Engineer: The target is an integrase/recombinase from Enterobacterales.

Target sequence: MTDVALSQDVSRFLRYLGVERQLSPITLLNYQRQLDAIIALAGEAGLKSWQQCDAVMVRVLRCAVDAKGLALPVWRYVSRHCVAFLTG

Starting binder: PSISDIEPEIFANIFEALSRNKPEARRFLKKLSKSKSKRVRITGRDFLEALDKGYSPEFLVKVLQ

This is the structural model for those sequences.
Amino acid sequence: MTDVALSQDVSRFLRYLGVERQLSPITLLNYQRQLDAIIALAGEAGLKSWQQCDAVMVRVLRCAVDAKGLALPVWRYVSRHCVAFLTG
Amino acid sequence: PSISDIEPEIFANIFEALSRNKPEARRFLKKLSKSKSKRVRITGRDFLEALDKGYSPEFLVKVLQ
């Protein structure tokens, strides 16, 4: 089941990278696959929106990025959506 | 092999084997949290806290795999 709230900005983010960073279509496809995987993982943990992400989940998702060798832009997407809630 | 030298993929295999016995999984994560390797320490601490907050061992195995 694809979580719409977690993935709602993925297309805009990848379009920005493709236009601004001149990344190849193959690279963007790989980032999309990696984003889909990390979003599915968060959804399996019960996350319905990035606002529900707590500090523990952020650190666990970072472990996933490191363990799976995911690209830095993938972590940037996740952390951007989660960081605003670390203080709240 | 030393816990401090274990690659993250190997952590997943060891943790998966231990995950069906939560007390042993917790002891393993405590050992990791005292590792000389920063990456291993962080993983051990974060997973131990995640277990205590009720995240399932099955989810945590998927994080590493």

All structures and binding effects here come from computation, not measurement.

Could K62→V give the binder a tighter hold on the target?

Analyst: No, the predicted hold is far looser. K62, on the binder's fourth helix, forms a salt bridge with target E44 and a backbone hydrogen bond to target K68. Valine is short and uncharged, so losing the bridge may explain why no reliable pose emerges. We keep the starting binder as the working design.

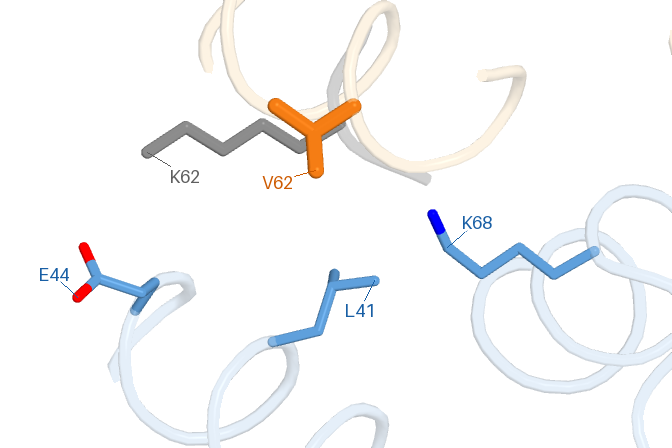
K62→V near target L41, E44 and K68, with the old side chain gray, the new one orange and target residues blue. The close-ups each come from a single predicted structure, whose polar contacts are dashed; the text goes by what most predictions agree on, which may be fewer bonds.

Engineer: Is the binder improved by K53→Q/K62→D/V63→F?

Analyst: It appears not; predicted binding is much worse, with no dependable pose. Glutamine removes the salt bridge from K53 to target D54, aspartate puts a negative charge by target E44, and phenylalanine may crowd the spot where V63 meets target V60, C63 and A64. Any could be responsible.

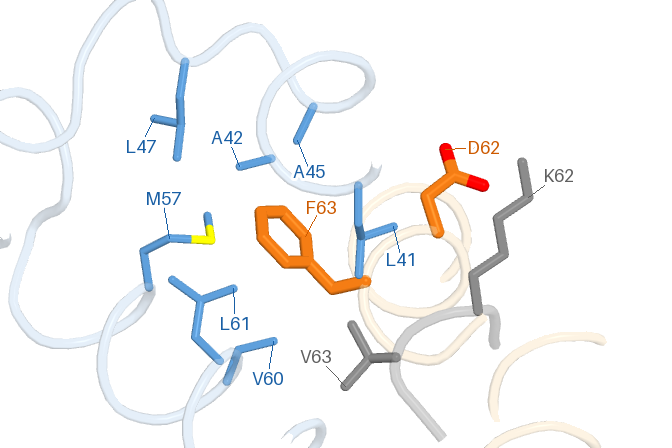
V63→F and K62→D, with target L41, A45, M57 and V60.

Engineer: Does K62→R reduce how well the binder holds on?

Analyst: No, the modelled hold becomes firmer. Arginine keeps the salt bridge to target E44 and the backbone hydrogen bond to target K68, and also lies against E44. That extra contact, with the positive charge preserved, plausibly helps. This becomes the working design.

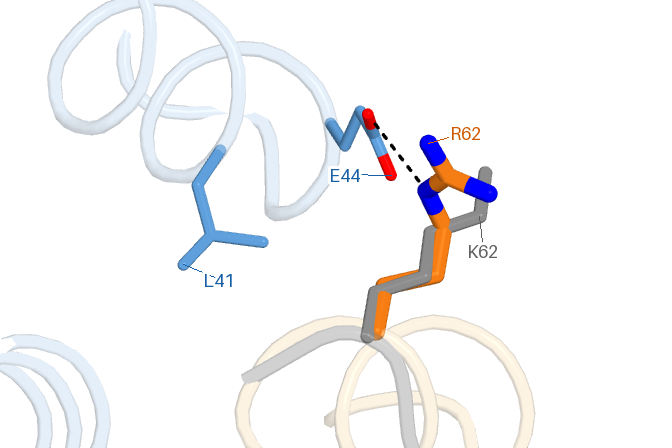
K62→R beside target L41 and E44.

Engineer: Is K53→F an improvement or a regression against the working design?

Analyst: A large predicted regression, leaving the binder's placement uncertain. K53, on the third helix, pairs with target D54 while resting on target V56. Phenylalanine offers a nonpolar surface but no charge, which suggests the salt bridge matters.

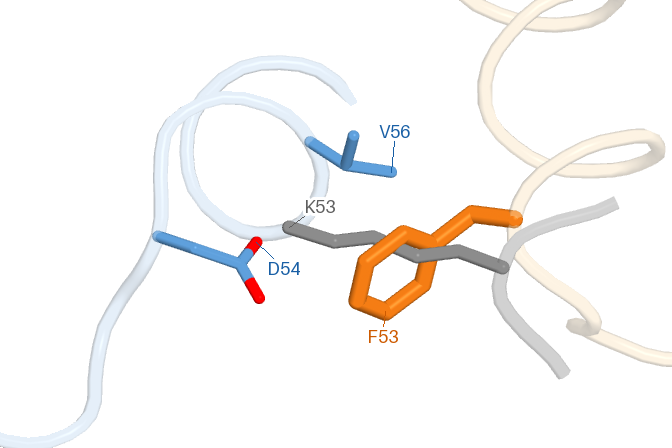
K53→F beside target D54 and V56.

Engineer: Give me a call on L60→V: keep, cut, or indifferent?

Analyst: Cut; computed binding worsens sharply. L60, on the fourth helix, touches target V60, and the shorter valine makes no lasting contact, probably for lack of reach. Binder V63 also loses target C63. New contacts from binder R39 to target D66, a salt bridge, and from binder F47 to target V60 do not compensate.

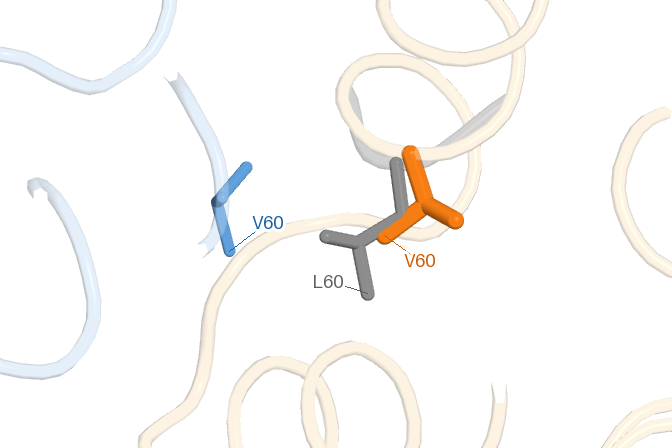
L60→V beside target V60.

Engineer: Could D46→A/E49→A/R62→K tighten the hold?

Analyst: Yes, a tighter hold is predicted, and this becomes the working design. On the third helix, D46 and E49 both give up salt bridges to target R59. A46 still touches R59, and A49 sits against target V56. K62 keeps the salt bridge and backbone hydrogen bond, without arginine's extra packing. Binder F47 loses target C63, but binder R45 no longer sits close to the like-charged R59. That relief may help, though no single change can take the credit.

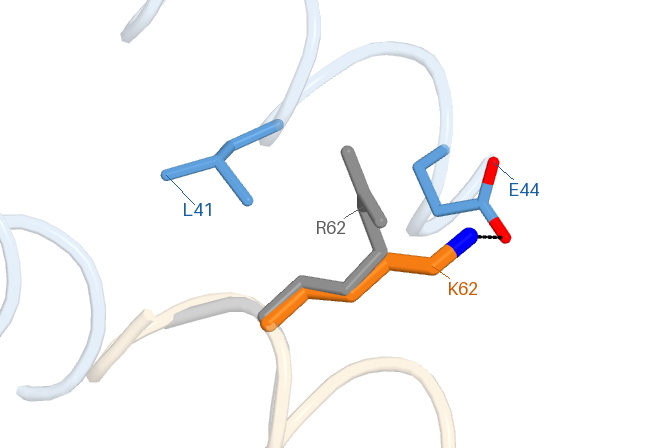
R62→K beside target L41 and E44.

Engineer: Does F59→L improve the binder?

Analyst: It appears not; predicted binding falls steeply and no convincing complex forms. F59, on the fourth helix, spreads across target L41, E44, A45, M57 and V60. Leucine is also hydrophobic, but probably cannot cover this largely nonpolar patch as the flat ring does.

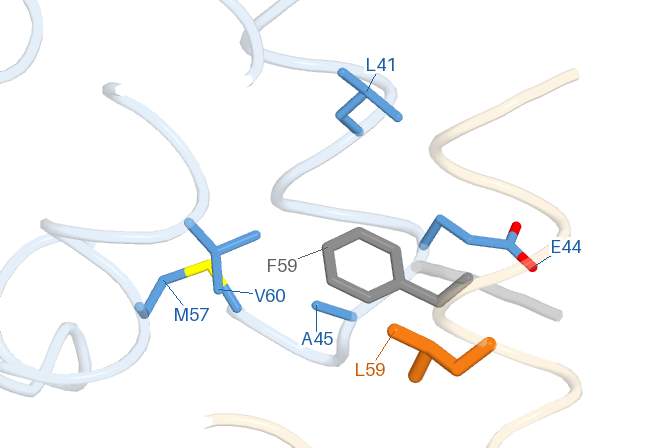
F59→L laid onto the earlier design's pose, with target L41, E44, A45, M57 and V60.

Engineer: Does Y55→W/F59→Y/V63→L weaken the hold?

Analyst: Yes, the modelled hold is greatly reduced, with no trustworthy pose. Y55, in the loop before the fourth helix, rests on target A45, V56 and M57 and hydrogen-bonds to target D54. Tryptophan lacks its hydroxyl, and all three replacements are larger. Crowding is plausible, but their effects cannot be separated.

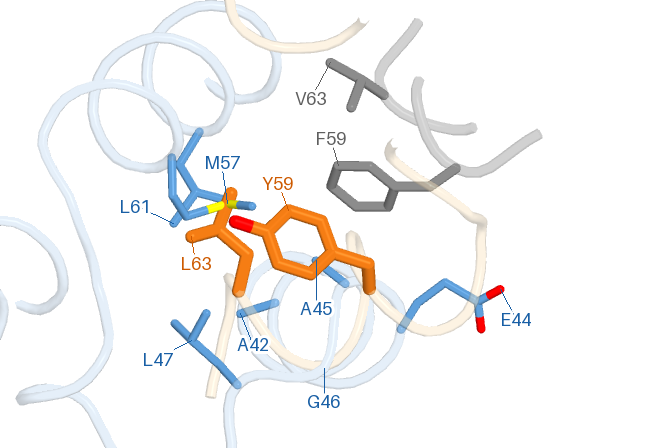
V63→L and F59→Y laid onto the earlier design's pose, with target E44, A45, M57 and L61.

Engineer: How does Y55→H/L60→I/K62→P compare with the working design?

Analyst: It is a major predicted regression, without a settled pose. Histidine offers less surface to target A45, V56 and M57, and isoleucine changes the shape facing target V60. Proline removes the salt bridge to target E44 and tends to disrupt helices. Each is a suspect.

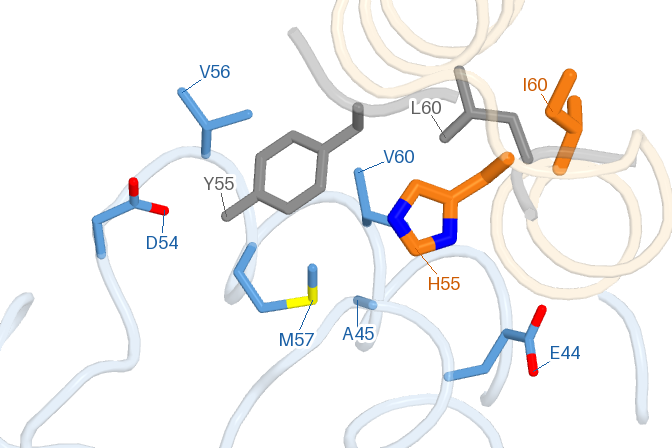
Y55→H and L60→I laid onto the earlier design's pose, with target A45, D54, V56, M57 and V60.

Engineer: Keep, cut, or indifferent on A46→Q/Y55→W/F59→V?

Analyst: Cut; expected binding is far worse, and the docking is unreliable. Glutamine adds length beside target R59, tryptophan removes the hydroxyl near target D54, and valine shrinks position 59. Given F59→L, losing the ring could be enough, though it is not isolated here.

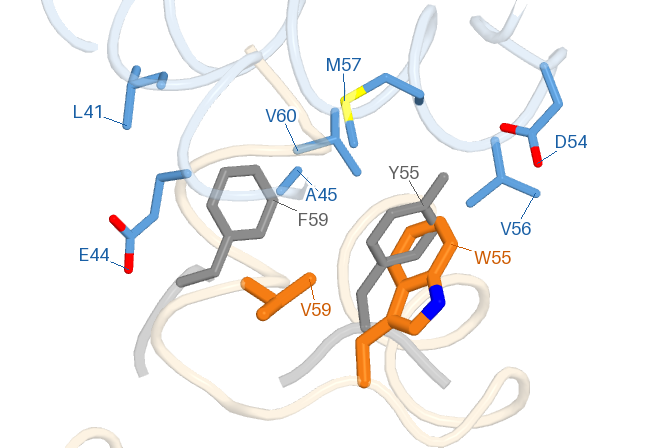
F59→V and Y55→W laid onto the earlier design's pose, with target L41, A45, D54, V56 and M57.

Engineer: Could F59→Y alone give a tighter hold?

Analyst: No, the computed hold is much looser, with no credible pose. The ring stays, but brings a hydroxyl to the nonpolar surface of target L41, A45, M57 and V60, where it may lack room or a partner. Together with leucine, this suggests that both shape and nonpolar character matter.

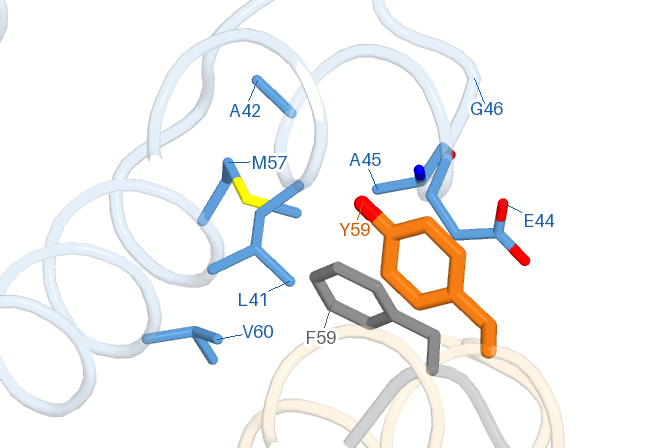
F59→Y laid onto the earlier design's pose, with target L41, E44, A45, M57 and V60.

Engineer: Is the binder improved by T43→Q/A49→T/K53→N?

Analyst: It appears not; predicted binding drops heavily and the pose becomes uncertain. All three lie on the third helix. T43 only grazes target C63, threonine adds a polar branch where A49 meets target V56, and asparagine cannot form a salt bridge with target D54. That last loss echoes K53→F, but the others may contribute.

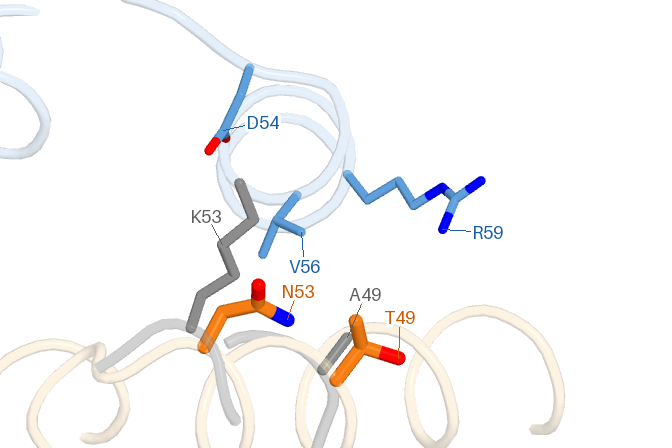
K53→N and A49→T, with target D54, V56 and R59.

Engineer: Does F59→L/K62→Q/V63→M reduce the hold?

Analyst: Yes, drastically in the prediction, which finds no clear placement. F59→L is already damaging alone, and glutamine also removes the charge that pairs with target E44. We learn little about methionine against target V60, C63 and A64.

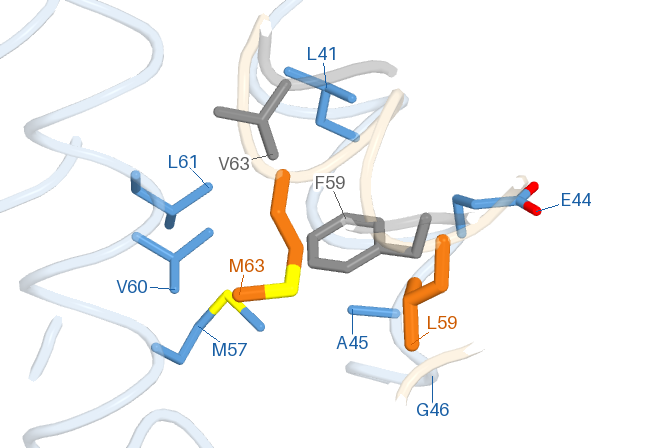
V63→M and F59→L laid onto the earlier design's pose, with target L41, A45, M57 and V60.

Engineer: Is Y55→H/F59→L/V63→M an improvement or a regression?

Analyst: A severe predicted regression, again without a dependable pose. K62 stays this time, but both rings that share target A45 and M57 are replaced. Histidine and methionine evidently do not make up for F59→L; their own effects remain unknown.

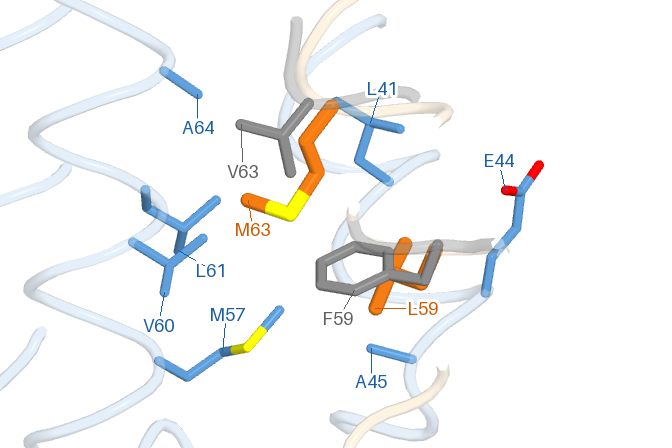
V63→M and F59→L, with target L41, A45, M57, V60 and A64.

Engineer: What is your call on L64→M?

Analyst: Cut; modelled binding worsens. L64, near the end of the fourth helix, only brushes target A67, and the longer, more flexible methionine keeps no consistent contact. So small a contact change does not clearly explain the decline.

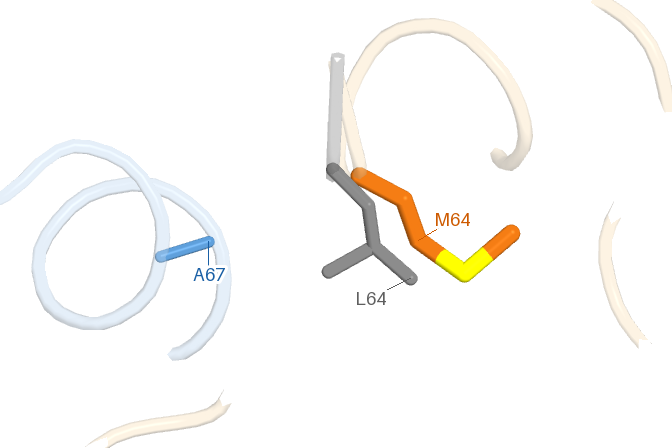
L64→M beside target A67.

Engineer: Could L64→A give a tighter hold?

Analyst: Yes, the predicted hold is tighter, and this becomes the working design. Alanine still just brushes target A67, but binder F11, on the first helix, now settles against target C63, D66 and A67. A small residue may leave room for that ring in a way leucine and methionine do not.

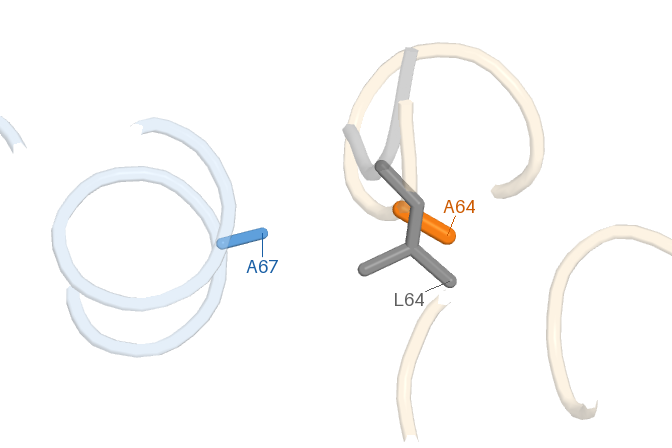
L64→A beside target A67.

Engineer: Is the binder improved by A46→L?

Analyst: It appears not; predicted binding is far worse. The pose shifts, and position 46 moves from target R59 to target A45, V60 and L61. Binder F11 loses target D66, binder A49 loses target V56, and binder F47 loses the contact it had regained with target C63. The larger hydrophobic side chain seems to favor a different, poorer arrangement.

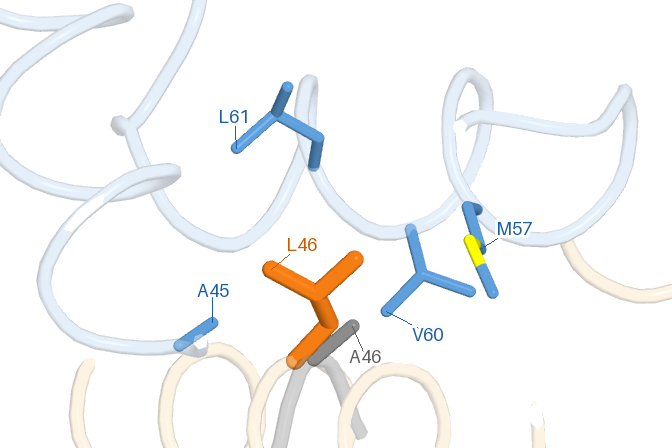
A46→L with the old binder laid onto the new pose, beside target A45, M57, V60 and L61.

Engineer: Which design is best overall?

Analyst: The one carrying D46→A/E49→A/L64→A, with lysine back at 62. It is predicted to bind far better than the start, and its modelled interface is confident.

Final binder: PSISDIEPEIFANIFEALSRNKPEARRFLKKLSKSKSKRVRITGRAFLAALDKGYSPEFLVKVAQ

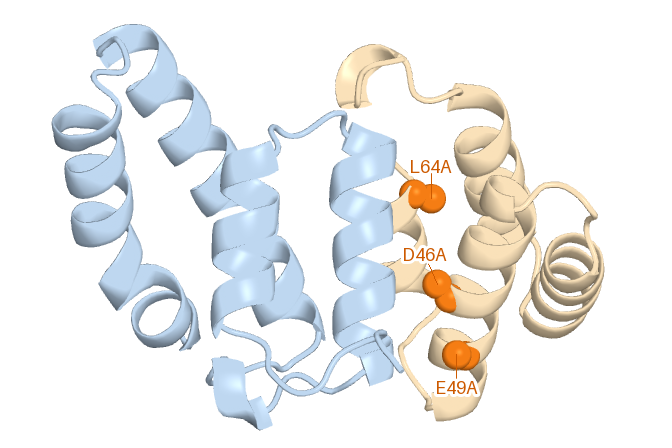
The whole final complex, with the target pale blue, the binder pale orange and side chains that differ from the start as orange spheres.

Engineer: What does this target want from a binder?

Analyst: The predictions favor a closely fitted hydrophobic center. Binder F59 covers target L41, A45, M57 and V60, and neither leucine nor tyrosine can stand in for it. Binder L60 reaches target V60 where valine does not. Binder Y55 and V63 extend that surface, although their replacements appear only in combinations, and binder F11 and F47 add rings against target C63.

Around that center, they favor positive charges: lysine at binder 53 for target D54, and lysine or arginine at binder 62 for target E44. They also favor alanine at binder 64 and, as part of a combined change, at 46 and 49, so salt bridges to target R59 seem dispensable. They argue against removing either positive charge, shortening 60, reshaping 59, or putting large hydrophobic side chains at 46 or 64.